A tyrosine near the end of a helix is the landmark of this site, offering a broad aromatic ring just before the chain runs into a loop. It belongs to our target, a transcriptional regulator from Pseudomonadota, and the binder is an antibody Fv.

Target: MAKSDELLNVFAKAVRAGGGVHSATELAFMLGVPCSPAFRKFLVDSVKKGLLRRVAKGFYESMITPPEPETAIYKIIKKLRSGVLSYISLESQLSYTGDISQIVMDRITVVTKGRSGCFDTPYGVIEFTHTKRSVDQIAPNLYYDPDIKMYRAFKEQAVADLKHCRRNLHMLES

Starting design: VH: QVQLVQSGAEVKKPGASVKVSCKASGYNFLGYAINWVRQAPGQGLEWMGEINPLNSKTYYDEKFQGRVTMTRDTSISTAYMELSRLRSDDTAVYYCARRHFLLRSLRIYWGQGTTVTVSS VL: DIQMTQSPSFLSASVGDRVTITCRASQSIGNFLAWYQQKPEKAPKRLIYKTSYLDSGVPSRFSGSGSGTEFTLTISSLQPEDFATYYCQQTPKILYTFGQGTKLEIK

Computed backbone of the complex, before any changes:
């Protein structure tokens, strides 16, 4: 069983490398131990002790060396939909570009090839909306944001995503 | 390190204008809103308005509509608040503050404040 | 415009006391209420966002509760550094108005 000092050291190194949000499986690998029921209990106990925080279902951060708060939510998004296309779109993207005038909510709206769902995190709410459109149809209408290390929709794609989902069209500025 | 540094104190006569600057550093200036808040001597905080530095979109409190102009210069990461037709009751400390457009969890950073005194 | 009203406007208390400050909104703001602390000659510092979430570095003796139109800030055991003026602010809807403030003084 891994010791708390080793766990916290692993998080500290990961944060220095620009990470700091990890699943139980990932933590077990980084510590060189099996991801057993005992290890998962160790993580739950570490949360109870205030050493870790659960930031989303199955994902943890260190309370001692937490990730940079301004980018943490984007790290969580990428972990929740690892291995599939996800991009910031809809109300969050249009608010970012100033194309809607009203702050809708304390959340980030993401279009994904993965499953739809909402996740409440300490950094805000993440809302995933599944798209059936192909990556080939979408990819030309995205750009990469190096500050958050995620794709974002250009305005036209973000508006098209709103129309496709039939949501909040009344908030668009002409 | 996020930092907001405001211009120095100003003394103005009634009817004049004042322009306060707020120079941002340590973060992506275009990624966060700049809010302006003032506080008259012995009084509470008064929200004046907000500017989106990406596109210059502004929102002003009704009390200041027609007298306040918020601008920015992205080349020097600086926001400005100009208040015209000054009155004695505009004497206050004026603050700029950085906040995220959507996420409430993100820390708000404040400038040091700029004292504006309006007197005959 | 959403108007924010605080009570009391002035509060005298001793170190170690439990104090409660109330904020009322003129219409429902859900849970989008922030609390600020301001010491003389300094910029405000946000303590709490979304009613009950502590900002980084804020001591656990501070807590917030409420919803809709009624909100409270509680300091469970007052410390010397807590004597300040406290403001609430509504944040769900632009024009982010403040309450008039509550000055907390040492008895």
């Amino acid at each position: 069983m891994a010791k708390s000092d080793e766990l916290l050291n692993v998080f500290a190194k990961a944060v220095r490398a620009g990470g700091g949000v990890h699943s139980a499986t990932e933590l077990a690998f980084m510590l060189g131990v099996p991801c057993s029921p005992a290890f998962r209990k160790f993580l739950v106990d570490s949360v109870k002790k205030g050493l870790l925080r659960r930031v989303a279902k199955g994902f943890y951060e260190s309370m001692i060396t937490p990730p940079e708060p301004e980018t943490a939510i984007y790290k969580i998004i990428k972990k929740l939909r690892s291995g599939v296309l996800s991009y910031i779109s809809l109300e969050s993207q249009l608010s970012y570009t100033g194309d809607i005038s009203q702050i809708v909510m304390d959340r980030i709206t993401v279009v994904t090839k993965g499953r739809s769902g909402c996740f409440d995190t300490p950094y805000g709410v993440i809302e995933f909306t599944h798209t059936k459109r192909s990556v080939d149809q979408i990819a030309p209408n995205l750009y990469y944001d190096p500050d958050i290390k995620m794709y974002r929709a250009f305005k036209e794609q973000a508006v098209a995503d709103l129309k496709h989902c039939r949501r909040n069209l009344h908030m668009l500025e002409s | 390190q996020v930092q907001l540094v405001q211009s120095g104190a100003e003394v103005k006569k009634p009817g004049a204008s004042v322009k306060v600057s707020c120079k941002a550093s340590g973060y992506n200036f275009l990624g966060y809103a700049i809010n302006w808040v003032r506080q008259a001597p012995g009084q509470g905080l008064e929200w004046m308005g907000e500017i989106n530095p990406l596109n210059s979109k502004t929102y002003y409190d009704e009390k200041f509509q027609g007298r306040v102009t918020m601008t920015r210069d992205t080349s020097i990461s600086t926001a400005y608040m100009e208040l015209s037709r000054l009155r004695s009751d505009d004497t206050a400390v004026y603050y700029c503050a950085r906040r995220h457009f959507l996420l409430r969890s993100l820390r708000i950073y404040w400038g040091q404040g700029t004292t504006v005194t309006v007197s005959s | 415009d959403i108007q924010m009203t605080q009570s009391p406007s002035f509060l005298s208390a001793s170190v170690g006391d439990r104090v409660t400050i109330t904020c009322r909104a003129s219409q429902s703001i859900g849970n989008f209420l922030a609390w600020y602390q301001q010491k003389p000659e300094k910029a405000p510092k946000r303590l709490i966002y979304k009613t009950s979430y502590l900002d980084s570095g804020v001591p656990s003796r501070f807590s917030g509760s409420g919803s809709g139109t009624e909100f409270t800030l509680t300091i469970s055991s007052l410390q010397p550094e807590d004597f300040a003026t406290y403001y609430c602010q509504q944040t769900p809807k632009i024009l982010y108005t403040f309450g008039q403030g509550t000055k907390l003084e040492i008895k």

All structures and outcomes here are computed predictions, not laboratory measurements. Numbering runs sequentially along each chain rather than following an antibody scheme.

## Heavy-chain N52I

Problem: The starting design cannot be placed reliably on the target, so heavy-chain N52, in CDR-H2, has no known partners. Would N52I strengthen the grip?

Solution: Yes, predicted binding improves, and the mutation is carried forward. The isoleucine finds no lasting partner on the target, so contacts don't explain the gain.

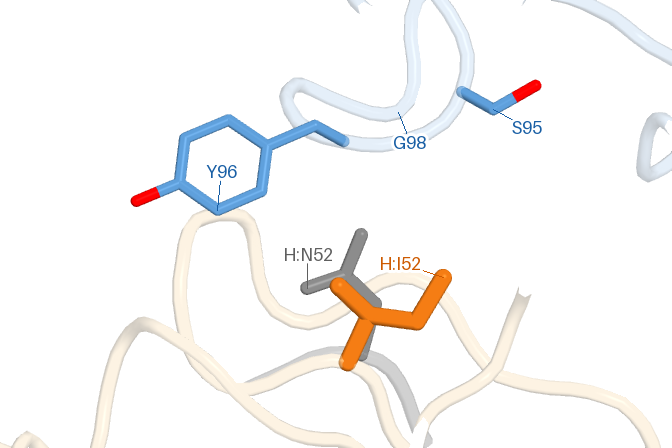
Heavy-chain N52I, with the old side chain gray, the new one orange, and target S95, Y96 and G98 blue. Only one of the repeated predictions is pictured each time, with dashes for its possible hydrogen bonds; the text goes by what most predictions agree on, which may be fewer bonds.

## Heavy-chain K57N

Problem: Heavy-chain K57, also in CDR-H2, forms a salt bridge with target E173. Is K57N harmful or helpful?

Solution: Neither; it is predicted to be roughly neutral, so lysine stays. Asparagine hydrogen-bonds to the backbone of target G98, perhaps offsetting the lost charge pair.

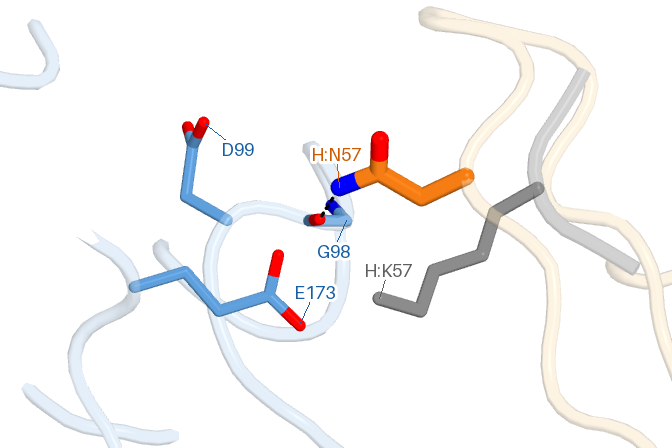
Heavy-chain K57N with target G98, D99 and E173.

## Heavy-chain G31S

Problem: Heavy-chain G31, in CDR-H1, only grazes target Y96. Is G31S enhancing, neutral or detrimental?

Solution: Enhancing, in the prediction, and serine is kept. It brushes target Y96 and D147, too lightly to explain much. Replacing flexible glycine may steady the loop.

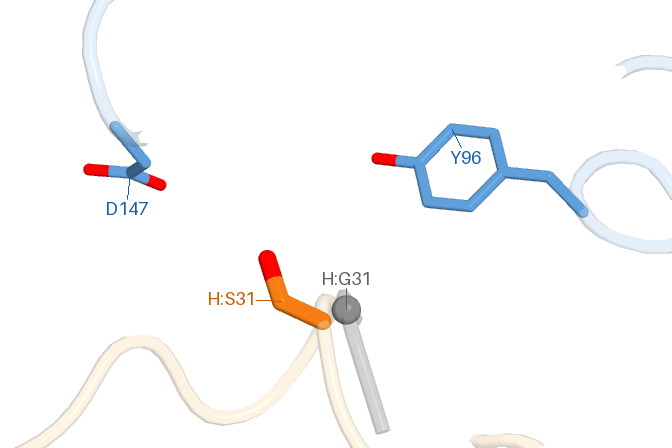
Heavy-chain G31S with target Y96 and D147.

## Heavy-chain F101R

Problem: In CDR-H3, heavy-chain F101 rests against target S95 and Y96. Would you keep the F101R variant or drop it?

Solution: Keep it; modelled binding improves. Arginine hydrogen-bonds to the backbone of target S95, while heavy-chain L102 replaces heavy-chain L54 against target Y96. Carbonyls near a helix's end often lack partners, which may favor a hydrogen-bond donor here.

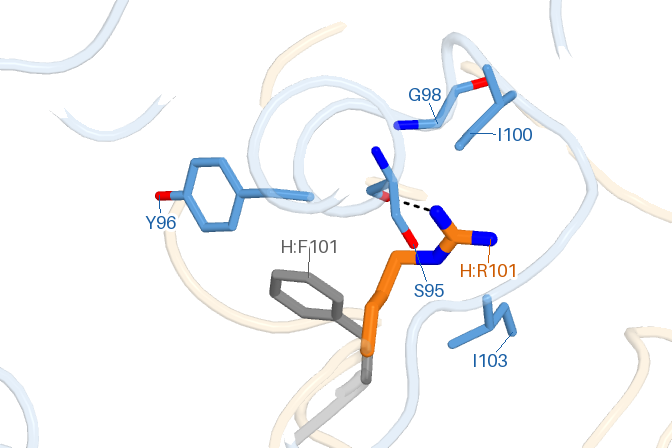
Heavy-chain F101R with target S95, Y96, G98, I100 and I103.

## Heavy-chain L102I

Problem: Heavy-chain L102, in CDR-H3, touches target S92, Y96 and V104 and shares a backbone-to-backbone hydrogen bond with D106. Is L102I likely to reinforce the interaction?

Solution: Yes, it is predicted to, making this the best design so far. Isoleucine retains those contacts and adds target S95 and I108, so its earlier branching may fit better. Heavy-chain H100 and L103 also settle against target Y96 and Y74, respectively, although target E70 loses its bonds to heavy-chain Y32 and R98.

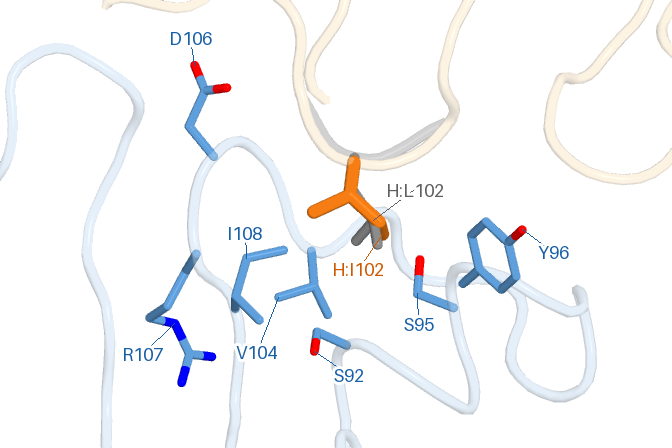
Heavy-chain L102I with target S92, S95, Y96, V104, D106 and I108.

## Heavy-chain S31W

Problem: Heavy-chain S31 now hydrogen-bonds to target D147. Would S31W tighten the binder's hold?

Solution: No, the predicted hold weakens, so serine stays. Tryptophan still bonds to target D147 and lies against it and T71. Contacts form in CDR-H2, but heavy-chain H100 and I102 leave target Y96, suggesting that the bulky ring shifts the binder.

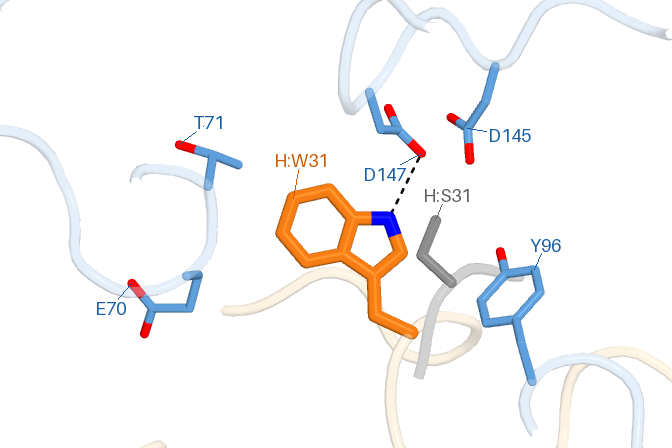
Heavy-chain S31W with target T71, Y96 and D147.

## Heavy-chain L103R

Problem: Heavy-chain L103, in CDR-H3, sits on a hydrophobic patch of target I73, Y74 and I108. Does L103R help or harm the complex?

Solution: Neither; computed binding is about the same, and leucine remains. Arginine still touches target I73 and hydrogen-bonds to the backbones of P69 and E70. Those bonds may compensate for lost packing, including that between heavy-chain I102 and target I108.

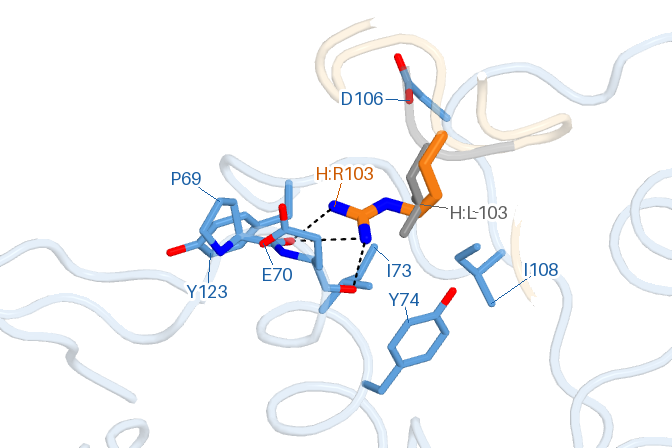
Heavy-chain L103R with target P69, E70, I73, Y74 and I108.

## Heavy-chain R101F

Problem: Heavy-chain R101 bonds to the backbone of target S95 and now leans on Y96. How would you classify R101F: enhancing, neutral or detrimental?

Solution: Strongly detrimental to predicted affinity, so arginine stays. Phenylalanine touches target Y96 but cannot make the hydrogen bond. Despite new contacts elsewhere, heavy-chain H100 and I102 lose target Y96, suggesting that arginine also positions its neighbors.

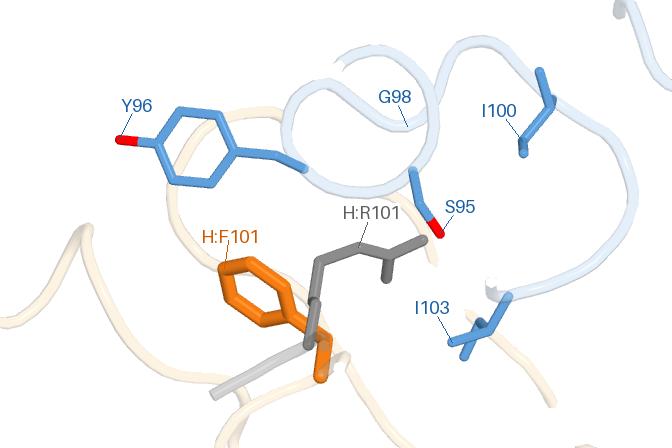
Heavy-chain R101F with target S95, Y96, G98, I100 and I103.

## Heavy-chain L103N and light-chain K50H

Problem: Heavy-chain L103 covers target I73, Y74 and I108, while light-chain K50, in CDR-L2, forms a salt bridge with target D106. Are L103N and K50H together likely to reinforce the interaction?

Solution: No, they are predicted to undermine it badly, and both are discarded. Asparagine merely skims target P69 and D106, and histidine touches D106 without the salt bridge. Lost hydrophobic packing, lost charge pairing or both could be responsible.

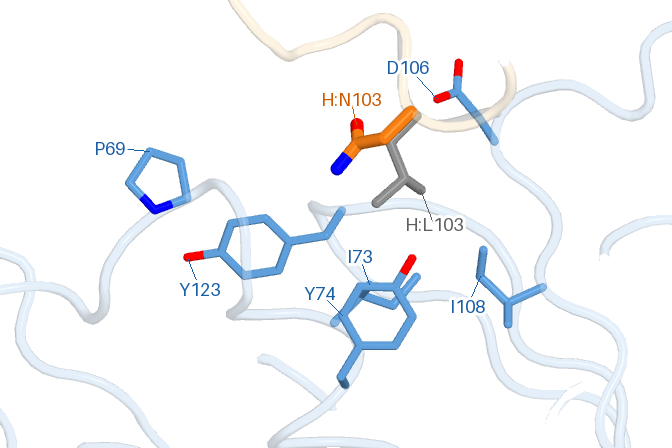
Heavy-chain L103N with target P69, I73, Y74, D106 and I108.

## Heavy-chain R98Y

Problem: At the base of CDR-H3, heavy-chain R98 makes only glancing contact with target E70. Would you keep R98Y or drop it?

Solution: Drop it; predicted binding suffers greatly. Tyrosine has no consistent target contact, and heavy-chain H100 and L103 come away from target Y96 and Y74. Arginine may support the loop's shape or supply useful charge near target E70.

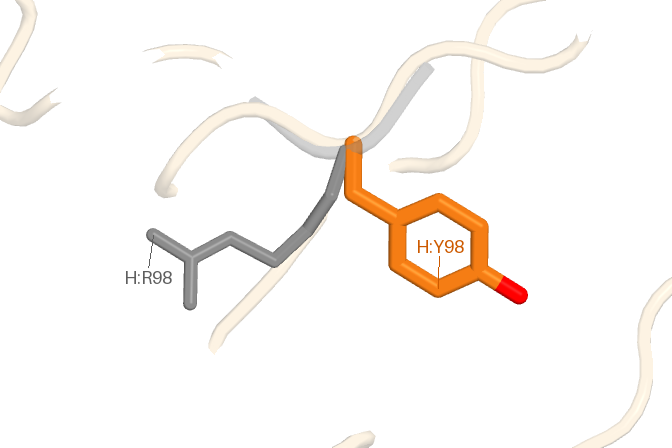
Heavy-chain R98Y, with the old binder overlaid on the new pose and no target residue close enough to draw.

## Heavy-chain H100S and R104P

Problem: In CDR-H3, heavy-chain H100 touches target Y96. Heavy-chain R104 lies against target M105 and D106, bonding to the latter through its own backbone. Would H100S with R104P strengthen the grip?

Solution: No, modelled binding stays roughly where it was, and neither is adopted. Serine loses target Y96, while proline meets target V104 and D106 without the hydrogen bond. Gains elsewhere, including a salt bridge from heavy-chain R98 to target E70, may balance these losses.

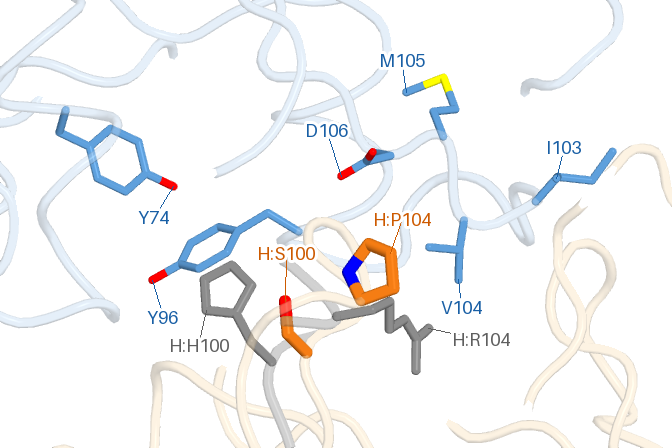
Heavy-chain H100S and R104P with target Y96, V104, M105 and D106.

## Heavy-chain R98S

Problem: In the best design so far, heavy-chain R98 still only grazes target E70. Is R98S harmful or helpful?

Solution: Very harmful, by prediction, so arginine remains. The variant has no reliable docked position from which to read contacts. With both a large and a small replacement faring badly, arginine's charge or structural role probably matters more than size.

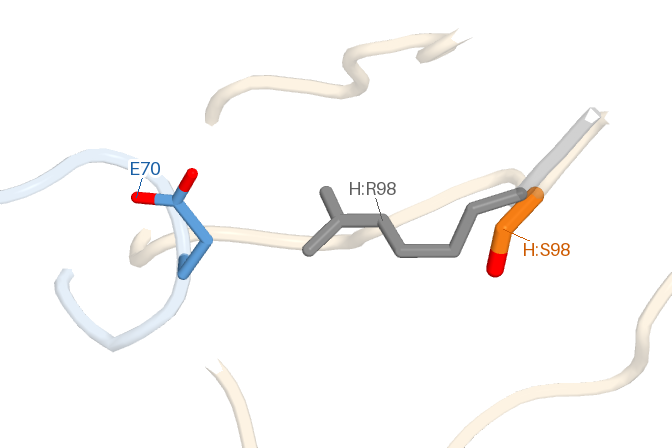
Heavy-chain R98S overlaid on the earlier design's pose, with target E70.

## Heavy-chain S31F

Problem: Heavy-chain S31 retains its hydrogen bond to target D147. Is S31F enhancing, neutral or detrimental?

Solution: Detrimental to computed affinity, and serine stays. Phenylalanine presses against target Y96 and D147 without the bond. Since tryptophan keeps that bond and also fares worse, bulk is the likelier shared problem.

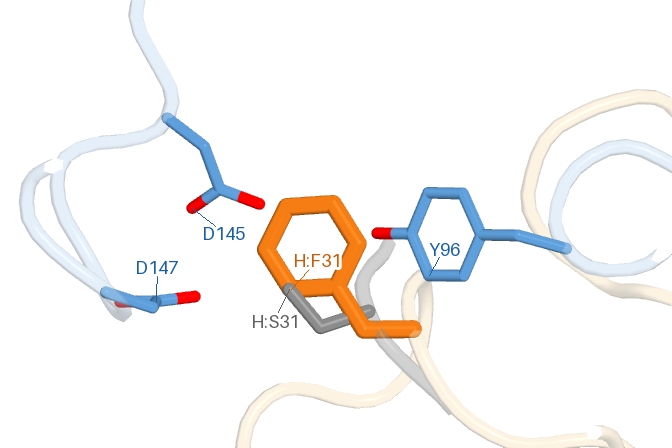
Heavy-chain S31F with target Y96, D145 and D147.

## Heavy-chain R104P and L106A

Problem: Heavy-chain R104 contacts target M105 and D106, and farther along CDR-H3, heavy-chain L106 rests on target P69 and E70. Would you keep a variant combining R104P and L106A?

Solution: Keep it; predicted binding improves, and both mutations carry forward. Proline retains the packing but not the backbone bond to target D106, while alanine touches only target E70. Heavy-chain Y32, K57 and Y59 gain contacts with target E70, D99 and I100, respectively. A stiffer, trimmer loop may seat better, but neither mutation is tested alone.

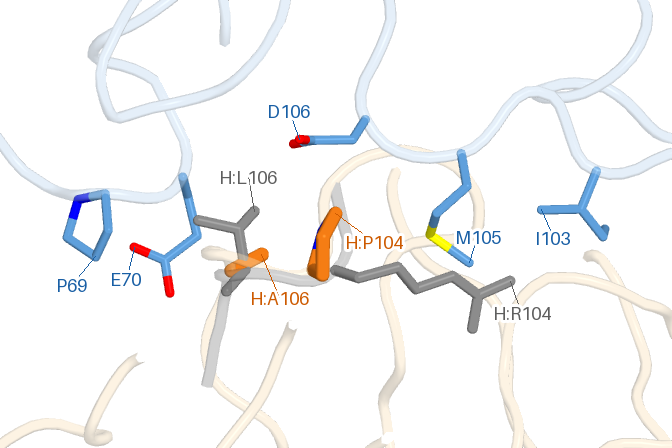
Heavy-chain R104P and L106A with target P69, E70, M105 and D106.

## Heavy-chain Y32F

Problem: Heavy-chain Y32, in CDR-H1, lies against target E70. Is Y32F likely to reinforce the interaction?

Solution: No, it is predicted to leave things much as they are, so tyrosine stays. Phenylalanine makes the same contact, suggesting that the hydroxyl adds little.

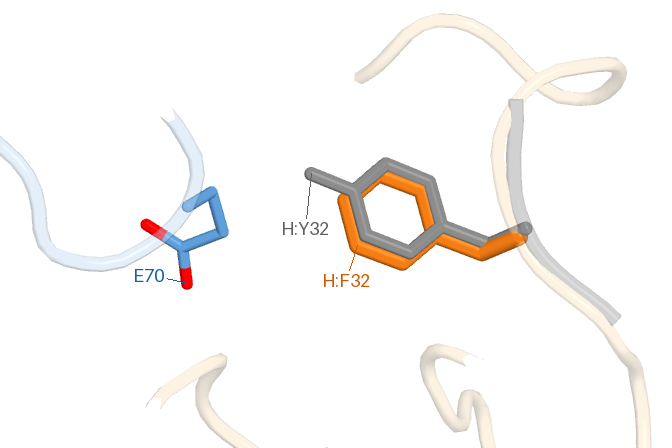
Heavy-chain Y32F with target E70.

## What this target wants

The overall best design carries heavy-chain G31S, N52I, F101R, L102I, R104P and L106A. It has a confidently modelled interface and is predicted to bind far better than the start.

Final design: VH: QVQLVQSGAEVKKPGASVKVSCKASGYNFLSYAINWVRQAPGQGLEWMGEIIPLNSKTYYDEKFQGRVTMTRDTSISTAYMELSRLRSDDTAVYYCARRHRILPSARIYWGQGTTVTVSS VL: DIQMTQSPSFLSASVGDRVTITCRASQSIGNFLAWYQQKPEKAPKRLIYKTSYLDSGVPSRFSGSGSGTEFTLTISSLQPEDFATYYCQQTPKILYTFGQGTKLEIK

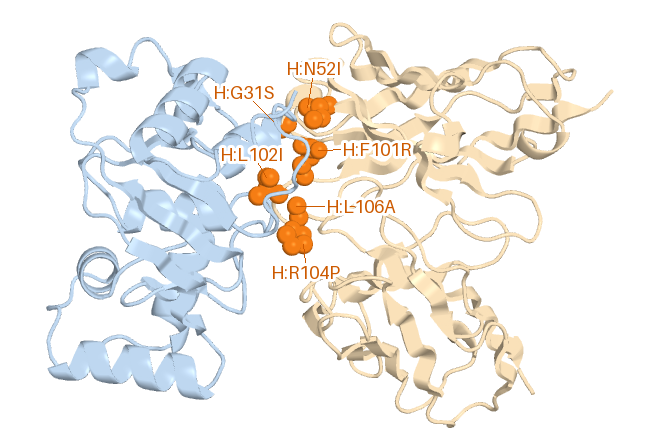
The final complex, with the target pale blue, the binder pale orange and side chains that differ from the start as orange spheres.

The predictions favor an interface centered on heavy-chain CDR-H3: arginine at 101 to bond with the backbone of target S95, and isoleucine at 102 against target Y96, V104 and I108. Heavy-chain 103 accepts leucine or arginine, both long enough to reach target I73. Heavy-chain P104 and A106 are favored as a pair.

Around this core, positive side chains meet the target's acids in the model. Heavy-chain R98 pairs with target E70, heavy-chain R107 with target E68 and E70, and light-chain K50 with target D106. The predictions also prefer a small, polar serine at heavy-chain 31, beside target D147, and isoleucine at heavy-chain 52, which ends up against target T97.

They argue against bulky aromatics at heavy-chain 31, phenylalanine at heavy-chain 101, and combining heavy-chain L103N with light-chain K50H. They also favor leaving heavy-chain R98 in place, even when its direct contact looks slight.